# Substitutions in a nanobody against rifampin ADP-ribosyl transferase

The target was rifampin ADP-ribosyl transferase from Lactobacillales.

Target sequence: MEKVHDEGPFYHGTKAELKIGDYLRAGFVSNYDSRVTMNHIYFTALKDGAGFAAQIAAGKAEVPHVYLVEPTGPYENDPNVTDKKFSGNPTRSYRSTAPLKVIAEVTDWTRQPQDKIDILRKKITTRATNSKTAIIN

Starting nanobody, numbered sequentially along the chain: EVQLVESGGGLVQPGGSLTLSCAASGFTVSSYLMAWYRQAPGKKRELVAGIRRNGSPFYMDSVKGRFTISRDNAKNSVYLQMNSLRAEDTAVYYCAALDDNSTDPRDYWGQGTLVTVSS

Modelled complex:
Amino acid sequence: MEKVHDEGPFYHGTKAELKIGDYLRAGFVSNYDSRVTMNHIYFTALKDGAGFAAQIAAGKAEVPHVYLVEPTGPYENDPNVTDKKFSGNPTRSYRSTAPLKVIAEVTDWTRQPQDKIDILRKKITTRATNSKTAIIN
Amino acid sequence: EVQLVESGGGLVQPGGSLTLSCAASGFTVSSYLMAWYRQAPGKKRELVAGIRRNGSPFYMDSVKGRFTISRDNAKNSVYLQMNSLRAEDTAVYYCAALDDNSTDPRDYWGQGTLVTVSS
């Protein structure tokens, strides 16, 4: 973990309404596969990537939020996106077993059209019901 | 007893400079993520800059290249050097000590120091 050279700033996208000082902890059920409880909390150095994740989480019904966060312990490249379709970690995506500290909300991120979000949410749901895609936990 | 005391605010012309100071007592600044926030009238409090326990600083885009955060462990103090000041930098500036190790949930805030950038 100390070999990760990205020092941020880091962002977390969510439907949850949080305040400065809150901790974001692992232990949520996977949005990708409801049978998996995630043992890591995830974040990215790409503000618009966190915005996209927030829109996926919120869907039509809820409000997406992007927070600036500080990892409170060691972190590593997200193995679910590292060295997959593209070499390296182009999304600058990370995970940790330690919580994230919320230090600000940011609002200056780029929104995707809702119809594109709806299409991708459907694709994610279809993959989860297939149960052949493995999440690296 | 924990205290954070900001000082150094005042009236300055656009393009000018100020140094804000934050003196801490009752805890060690190097054990916290230390940060400066600001709040302009009618706006919500916003992050300006932070310095991690390991001394690594970070800045919001609106101040990057103009502001510098620093920490003096011997004086148990944190500073914000503000250069090339603009009217939109007018705000009350708050020093904060944010617990980022998840074992002590208490965060600490100063009372603020006013910075006014006006001709």

All structures and outcomes below were computed, so each verdict reflects a predicted interface and not a measured affinity.

## 1. L98D+D107E

In the binder's CDR3, L98 rested against target I103 and D107 formed a salt bridge with target K101. Replacing both was predicted to be severely damaging, and the starting design remained the parent sequence. The variant could not be placed reliably on the target. A carboxylate against nonpolar isoleucine was a plausible cause, although the substitutions were not separated.

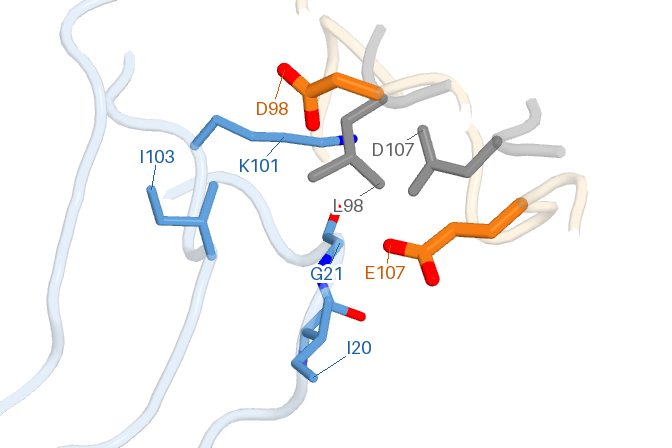
L98D+D107E laid onto the parent's pose near target I20, G21, K101 and I103, with old side chains gray, new ones orange and target residues blue. Throughout, dashed lines are the polar contacts of just the one model drawn; the discussion ignores those that don't recur across predictions.

## 2. D99S

The backbone of CDR3 residue D99 was hydrogen bonded to target Y23 and K101. Serine outperformed aspartate in silico and entered the parent sequence. Both backbone bonds persisted. Binder D100 now lay against target T72, clear of the like-charged target E70, while binder S56 lost its hydrogen bond to target E7. A smaller, neutral side chain may have let the loop settle more comfortably.

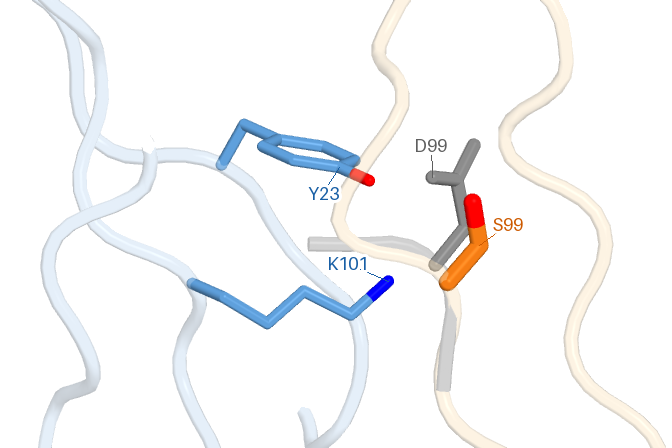
D99S with target Y23 and K101.

## 3. F58I+S99R

F58 in CDR2 contacted target I103, and binder S99 bonded through its backbone to target Y23 and K101. The variant underperformed in silico and was dropped. R99 kept those bonds, but I58 only grazed target L68. Binder D100 left target T72, and binder L33 reached target I103. Either the lost aromatic surface or the added bulk at position 99 could have been responsible.

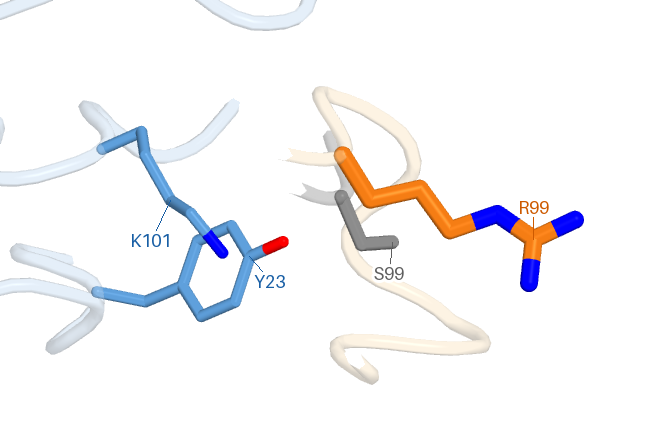
S99R with target Y23 and K101.

## 4. L98Y+S102Q

Binder L98 sat against target I103, whereas S102, further along CDR3, only brushed target Y23 and R25. This pair was predicted to be highly damaging and was not retained. No dependable binding geometry emerged. Tyrosine may have been too large for the space that leucine filled, though a contribution from glutamine could not be excluded.

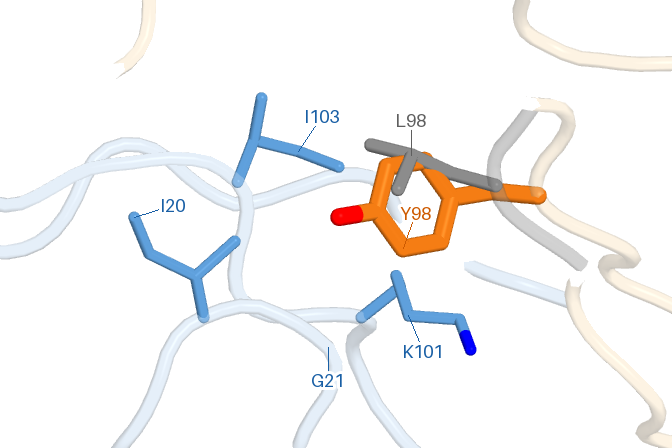
L98Y with target I20, G21, K101 and I103.

## 5. D100Y

CDR3 residue D100 lay against target T72. The tyrosine variant outperformed the parent sequence by a wide margin in silico and replaced it. Y100 kept the T72 contact, packed against target E70 and hydrogen bonded to it. Binder L33 also gained contact with target I103, and binder S56 regained its bond to target E7. The benefit probably came from exchanging an acid near E70 for a neutral ring offering both a broad surface and a hydrogen bond donor.

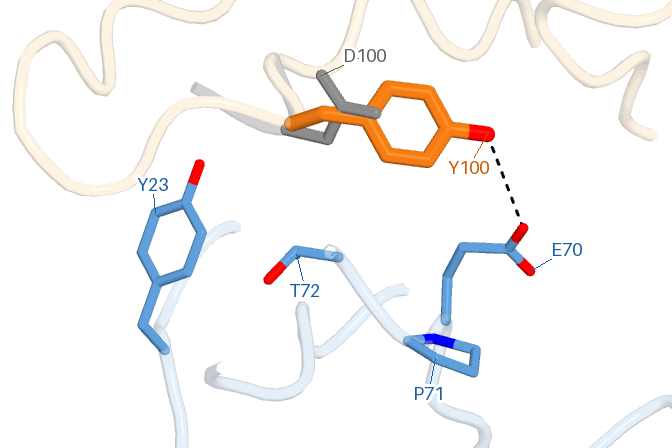
D100Y with target Y23, E70, P71 and T72.

## 6. P105R

P105 in CDR3 leaned on the ring of target Y23. Arginine was predicted to be tolerated, without a gain, so proline stayed. R105 made no persistent contact with the target, which suggested that the proline's packing contributed little.

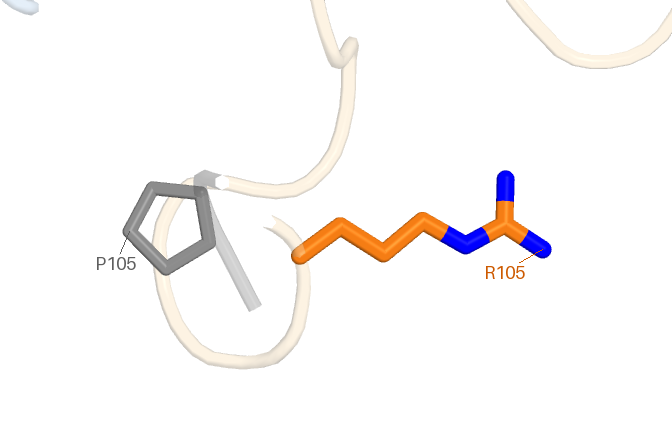
P105R, with the parent laid onto the variant's pose and no target residue near enough to draw.

## 7. S56R

S56 in CDR2 was hydrogen bonded to E7, in a target loop. The variant performed on a par with the parent sequence in silico and was not adopted. R56 lay along E7 and formed a salt bridge with it. The cost of desolvating and ordering a long, charged side chain may have cancelled the value of the new ion pair.

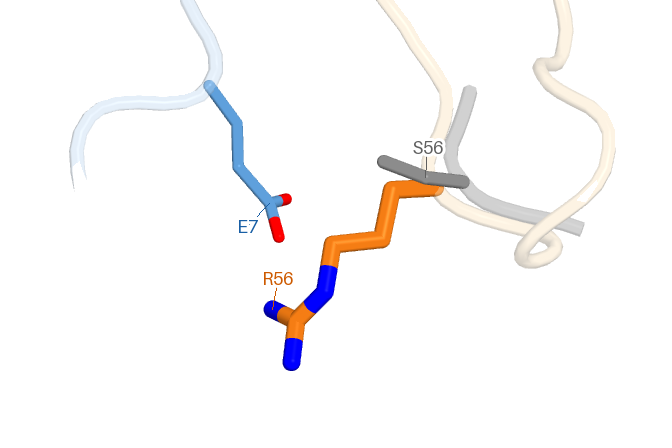
S56R with target E7.

## 8. Y100D+S102T

Binder Y100 engaged target E70 and T72, and binder S102 touched target Y23. The combination was predicted to be damaging and was discarded. D100 retained only T72, while T102 contacted target Y23 and P99. Binder L33 lost target I103, and binder S56 lost its bond to target E7. Because this reversed the gains of variant 5, removal of the tyrosine was the likelier cause.

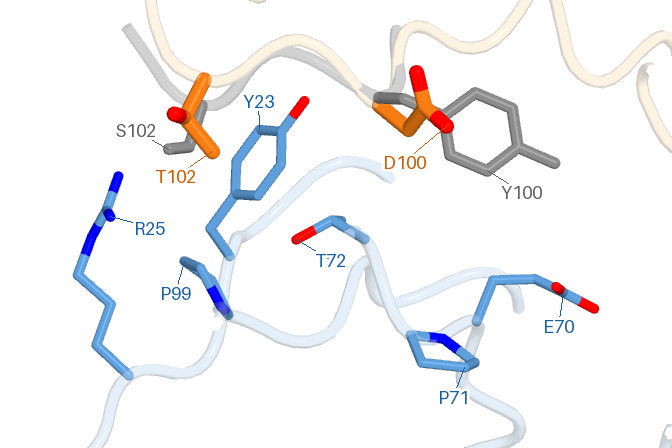
Y100D+S102T with target Y23, R25, E70, P71, T72 and P99.

## 9. F58L

The ring of binder F58 met I103 on a target strand. Leucine was predicted to be tolerated, and the parent sequence was unchanged. L58 made only glancing contact with target L68 and I103, so close aromatic packing appeared dispensable here. This pointed toward S99R as the liability in variant 3, although leucine and isoleucine need not behave alike.

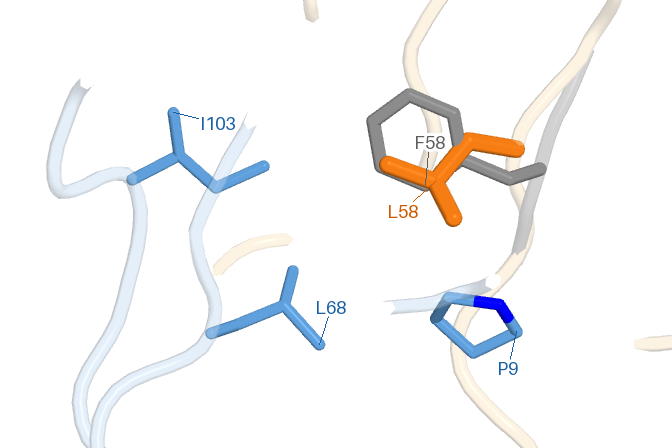
F58L with target P9, L68 and I103.

## 10. R52A

R52 in CDR2 donated a hydrogen bond to the backbone of target E7 and lay against target E70 in a salt bridge. Alanine roughly matched arginine in silico and was not carried forward. A52 scarcely reached E70, and binder F58 replaced binder M60 against target L68. The contacts did not explain why losing so much had so little effect.

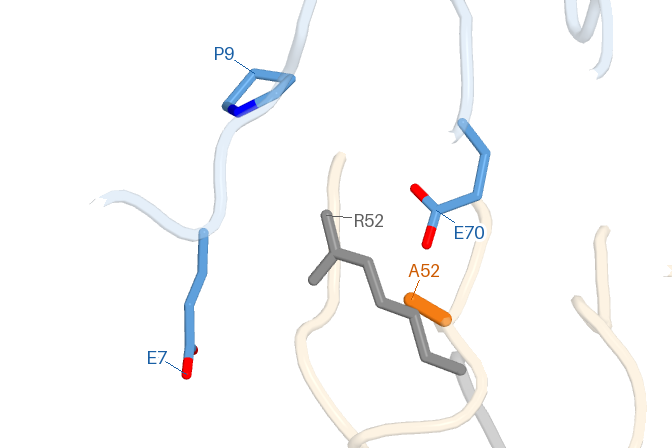
R52A with target E7, P9 and E70.

## 11. D107P

Binder D107 was paired with the positive charge of target K101. Proline was predicted to be tolerated but no better, so aspartate was kept. P107 rested on target I20. Binder L47 and L98 gained contacts with target L68 and K101, respectively, and the backbone of binder S102 bonded to target R25. These additions may have offset the missing salt bridge, or the bridge may have mattered little.

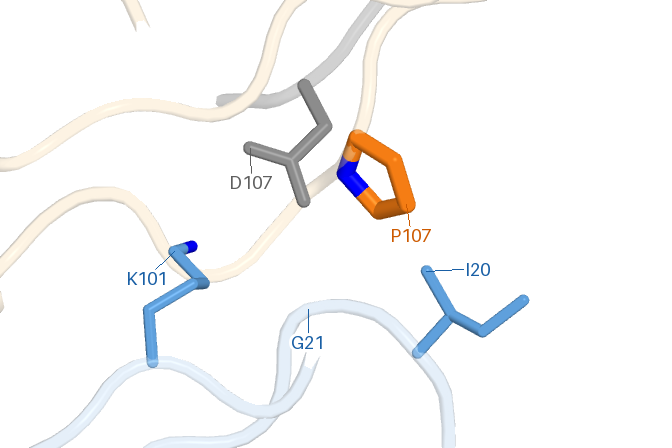
D107P with target I20, G21 and K101.

## 12. S99E

Binder S99 held target Y23 and K101 through main-chain hydrogen bonds. Glutamate underperformed serine in silico and was rejected. Those bonds survived, but binder Y100 lost its hydrogen bond to target E70. Despite the nearby lysine, the acid formed no salt bridge, and its size or charge probably disturbed the adjacent part of the loop.

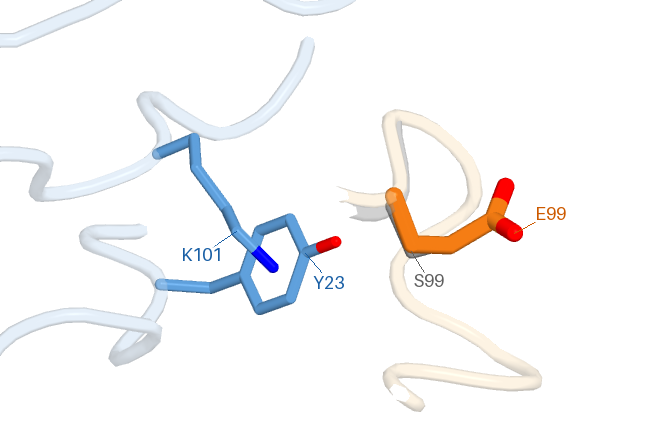
S99E with target Y23 and K101.

## 13. R52K+S99G

Binder R52 linked target E7 and E70, and the backbone of binder S99 bonded to target Y23 and K101. The pair was predicted to be tolerated, leaving the parent sequence in place. K52 and G99 reproduced all these interactions. Binder N54, F58 and N101 gained contacts with target E7, L68 and P99, respectively, while binder M60 lost target L68 and binder S102 lost target Y23. Preserving charge at 52 and smallness at 99 apparently sufficed.

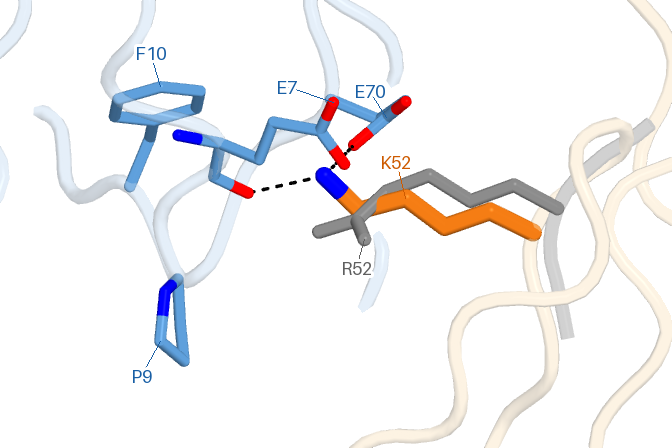
R52K with target E7, P9, F10 and E70.

## 14. S99L+P105Q

Both binder residues touched target Y23, P105 by packing and S99 through its backbone, which also bonded to target K101. The variant underperformed greatly in silico and was set aside. L99 kept the backbone bonds, whereas Q105 found no lasting partner. Since losing the proline contact had been tolerated in variant 6, bulk at position 99 was the stronger suspect, though the contacts did not account for so large a decline.

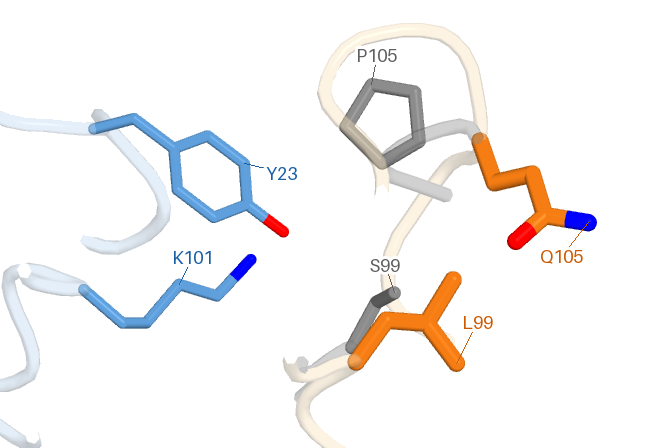
S99L+P105Q with target Y23 and K101.

## 15. L98D+S102M

Binder L98 covered target I103, and binder S102 lay against target Y23. Together the substitutions were predicted to be severely damaging, and neither was kept. The modelled complex was too uncertain to assign contacts. Three variants replacing L98, each with a different accompanying substitution, had now behaved this way. That implicated the leucine's nonpolar fit without isolating it.

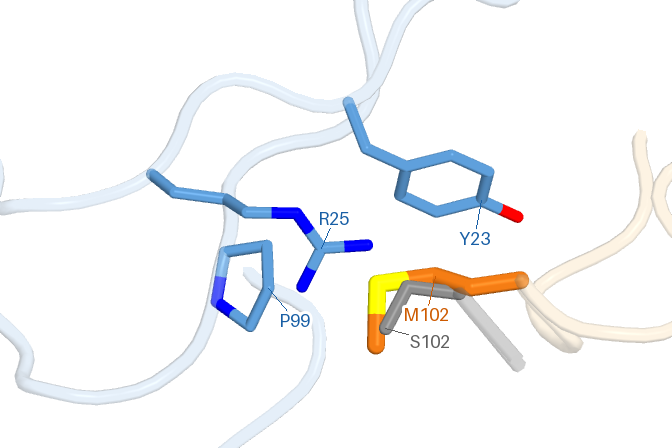
S102M with target Y23, R25 and P99.

## 16. R52E

Binder R52 reached two acidic target residues, E7 at its backbone and E70 at its side chain. The glutamate variant fell far below the parent sequence in silico and was abandoned. It adopted no credible docked arrangement. Given that alanine had been tolerated, repulsion from the target's glutamates was a better explanation than loss of the arginine's bonds.

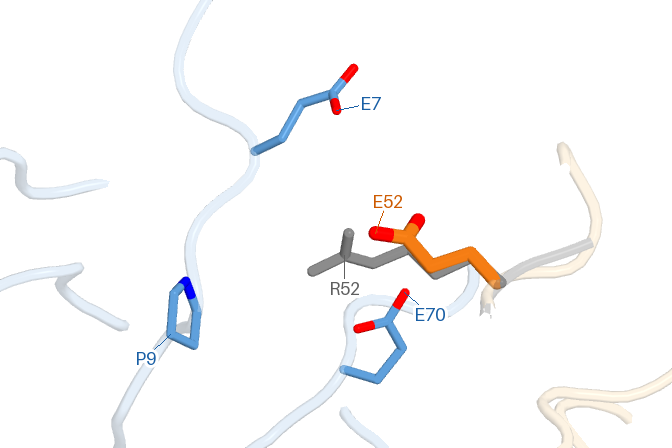
R52E laid onto the parent's pose, with target E7, P9 and E70.

## 17. D107N

The carboxylate of binder D107 formed an ion pair with target K101. Its neutral amide counterpart was predicted to be tolerated and did not displace it. N107 hydrogen bonded to K101, and the backbone of binder S102 gained a bond to target R25. As with proline, the result suggested that negative charge was optional here.

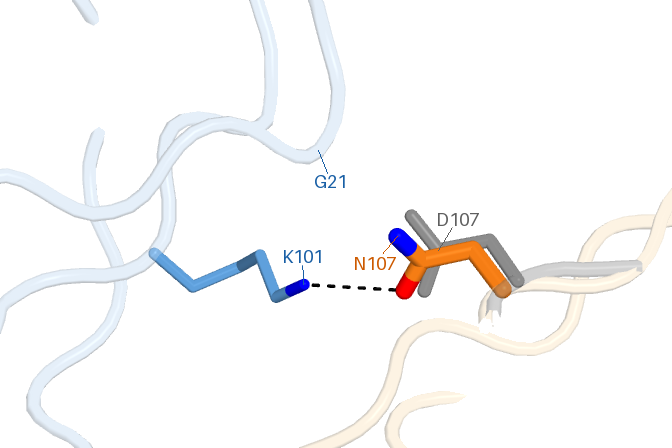
D107N with target G21 and K101.

## 18. L33Y+S102P

L33 in CDR1 contacted target E70 and I103, and binder S102 touched target Y23. The pair was predicted to be advantageous and joined the parent sequence. Y33 kept both partners, while P102 spread across target Y23, T72 and P99. Binder F58 shifted from target I103 to P9 and L68, binder M60 moved from target L68 to V106, and binder S56 lost its bond to target E7. Proline may have stiffened CDR3 and tyrosine may have filled more space, but neither could be credited alone.

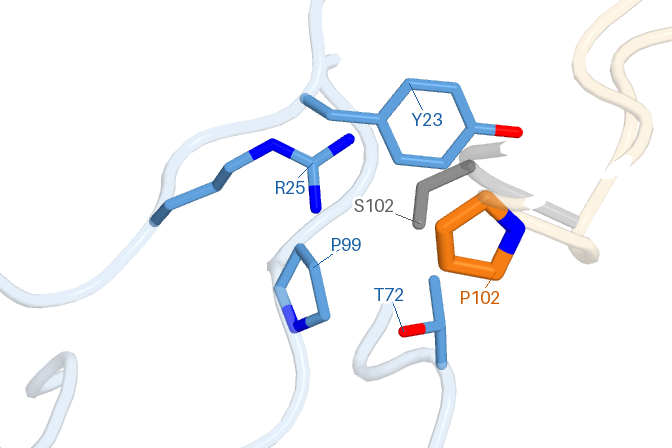
S102P with target Y23, R25, T72 and P99.

## The resulting design and the target's preferences

The best design carried L33Y+D99S+D100Y+S102P. It far outperformed the starting nanobody in silico, and its interface was predicted with confidence.

Final sequence: EVQLVESGGGLVQPGGSLTLSCAASGFTVSSYYMAWYRQAPGKKRELVAGIRRNGSPFYMDSVKGRFTISRDNAKNSVYLQMNSLRAEDTAVYYCAALSYNPTDPRDYWGQGTLVTVSS

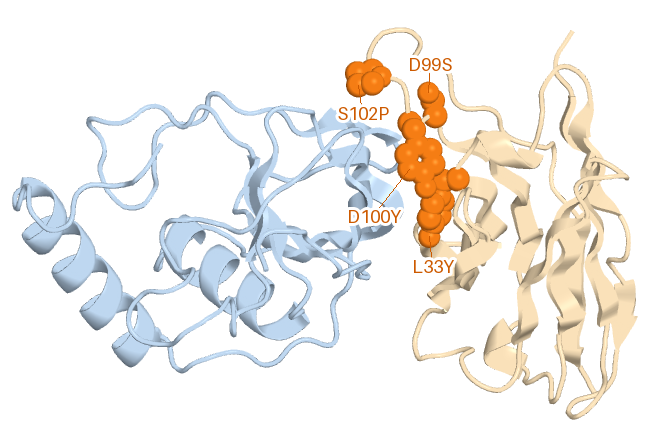
The whole final complex, with the target pale blue, the binder pale orange and side chains that differ from the start as orange spheres.

The predictions favored nonpolar cover over target I20 and I103, supplied by binder L98 together with Y33 and the unvaried framework residues Y37, L47 and W109. Next along CDR3, they favored a small, neutral residue at binder position 99, whose backbone bonded to target Y23 and K101, and a tyrosine at 100 to pack and hydrogen bond against target E70. Binder Y33 and P102 were favored as a pair. Binder positions 56, 58, 105 and 107 were more permissive, and adding or removing a single salt bridge made little predicted difference.

The predictions argued against acidic side chains at binder positions 52 and 100, both near target E70, and against acidic or bulky ones at 99. On the evidence of paired substitutions, they also favored keeping leucine at binder position 98 and avoiding aspartate or tyrosine there.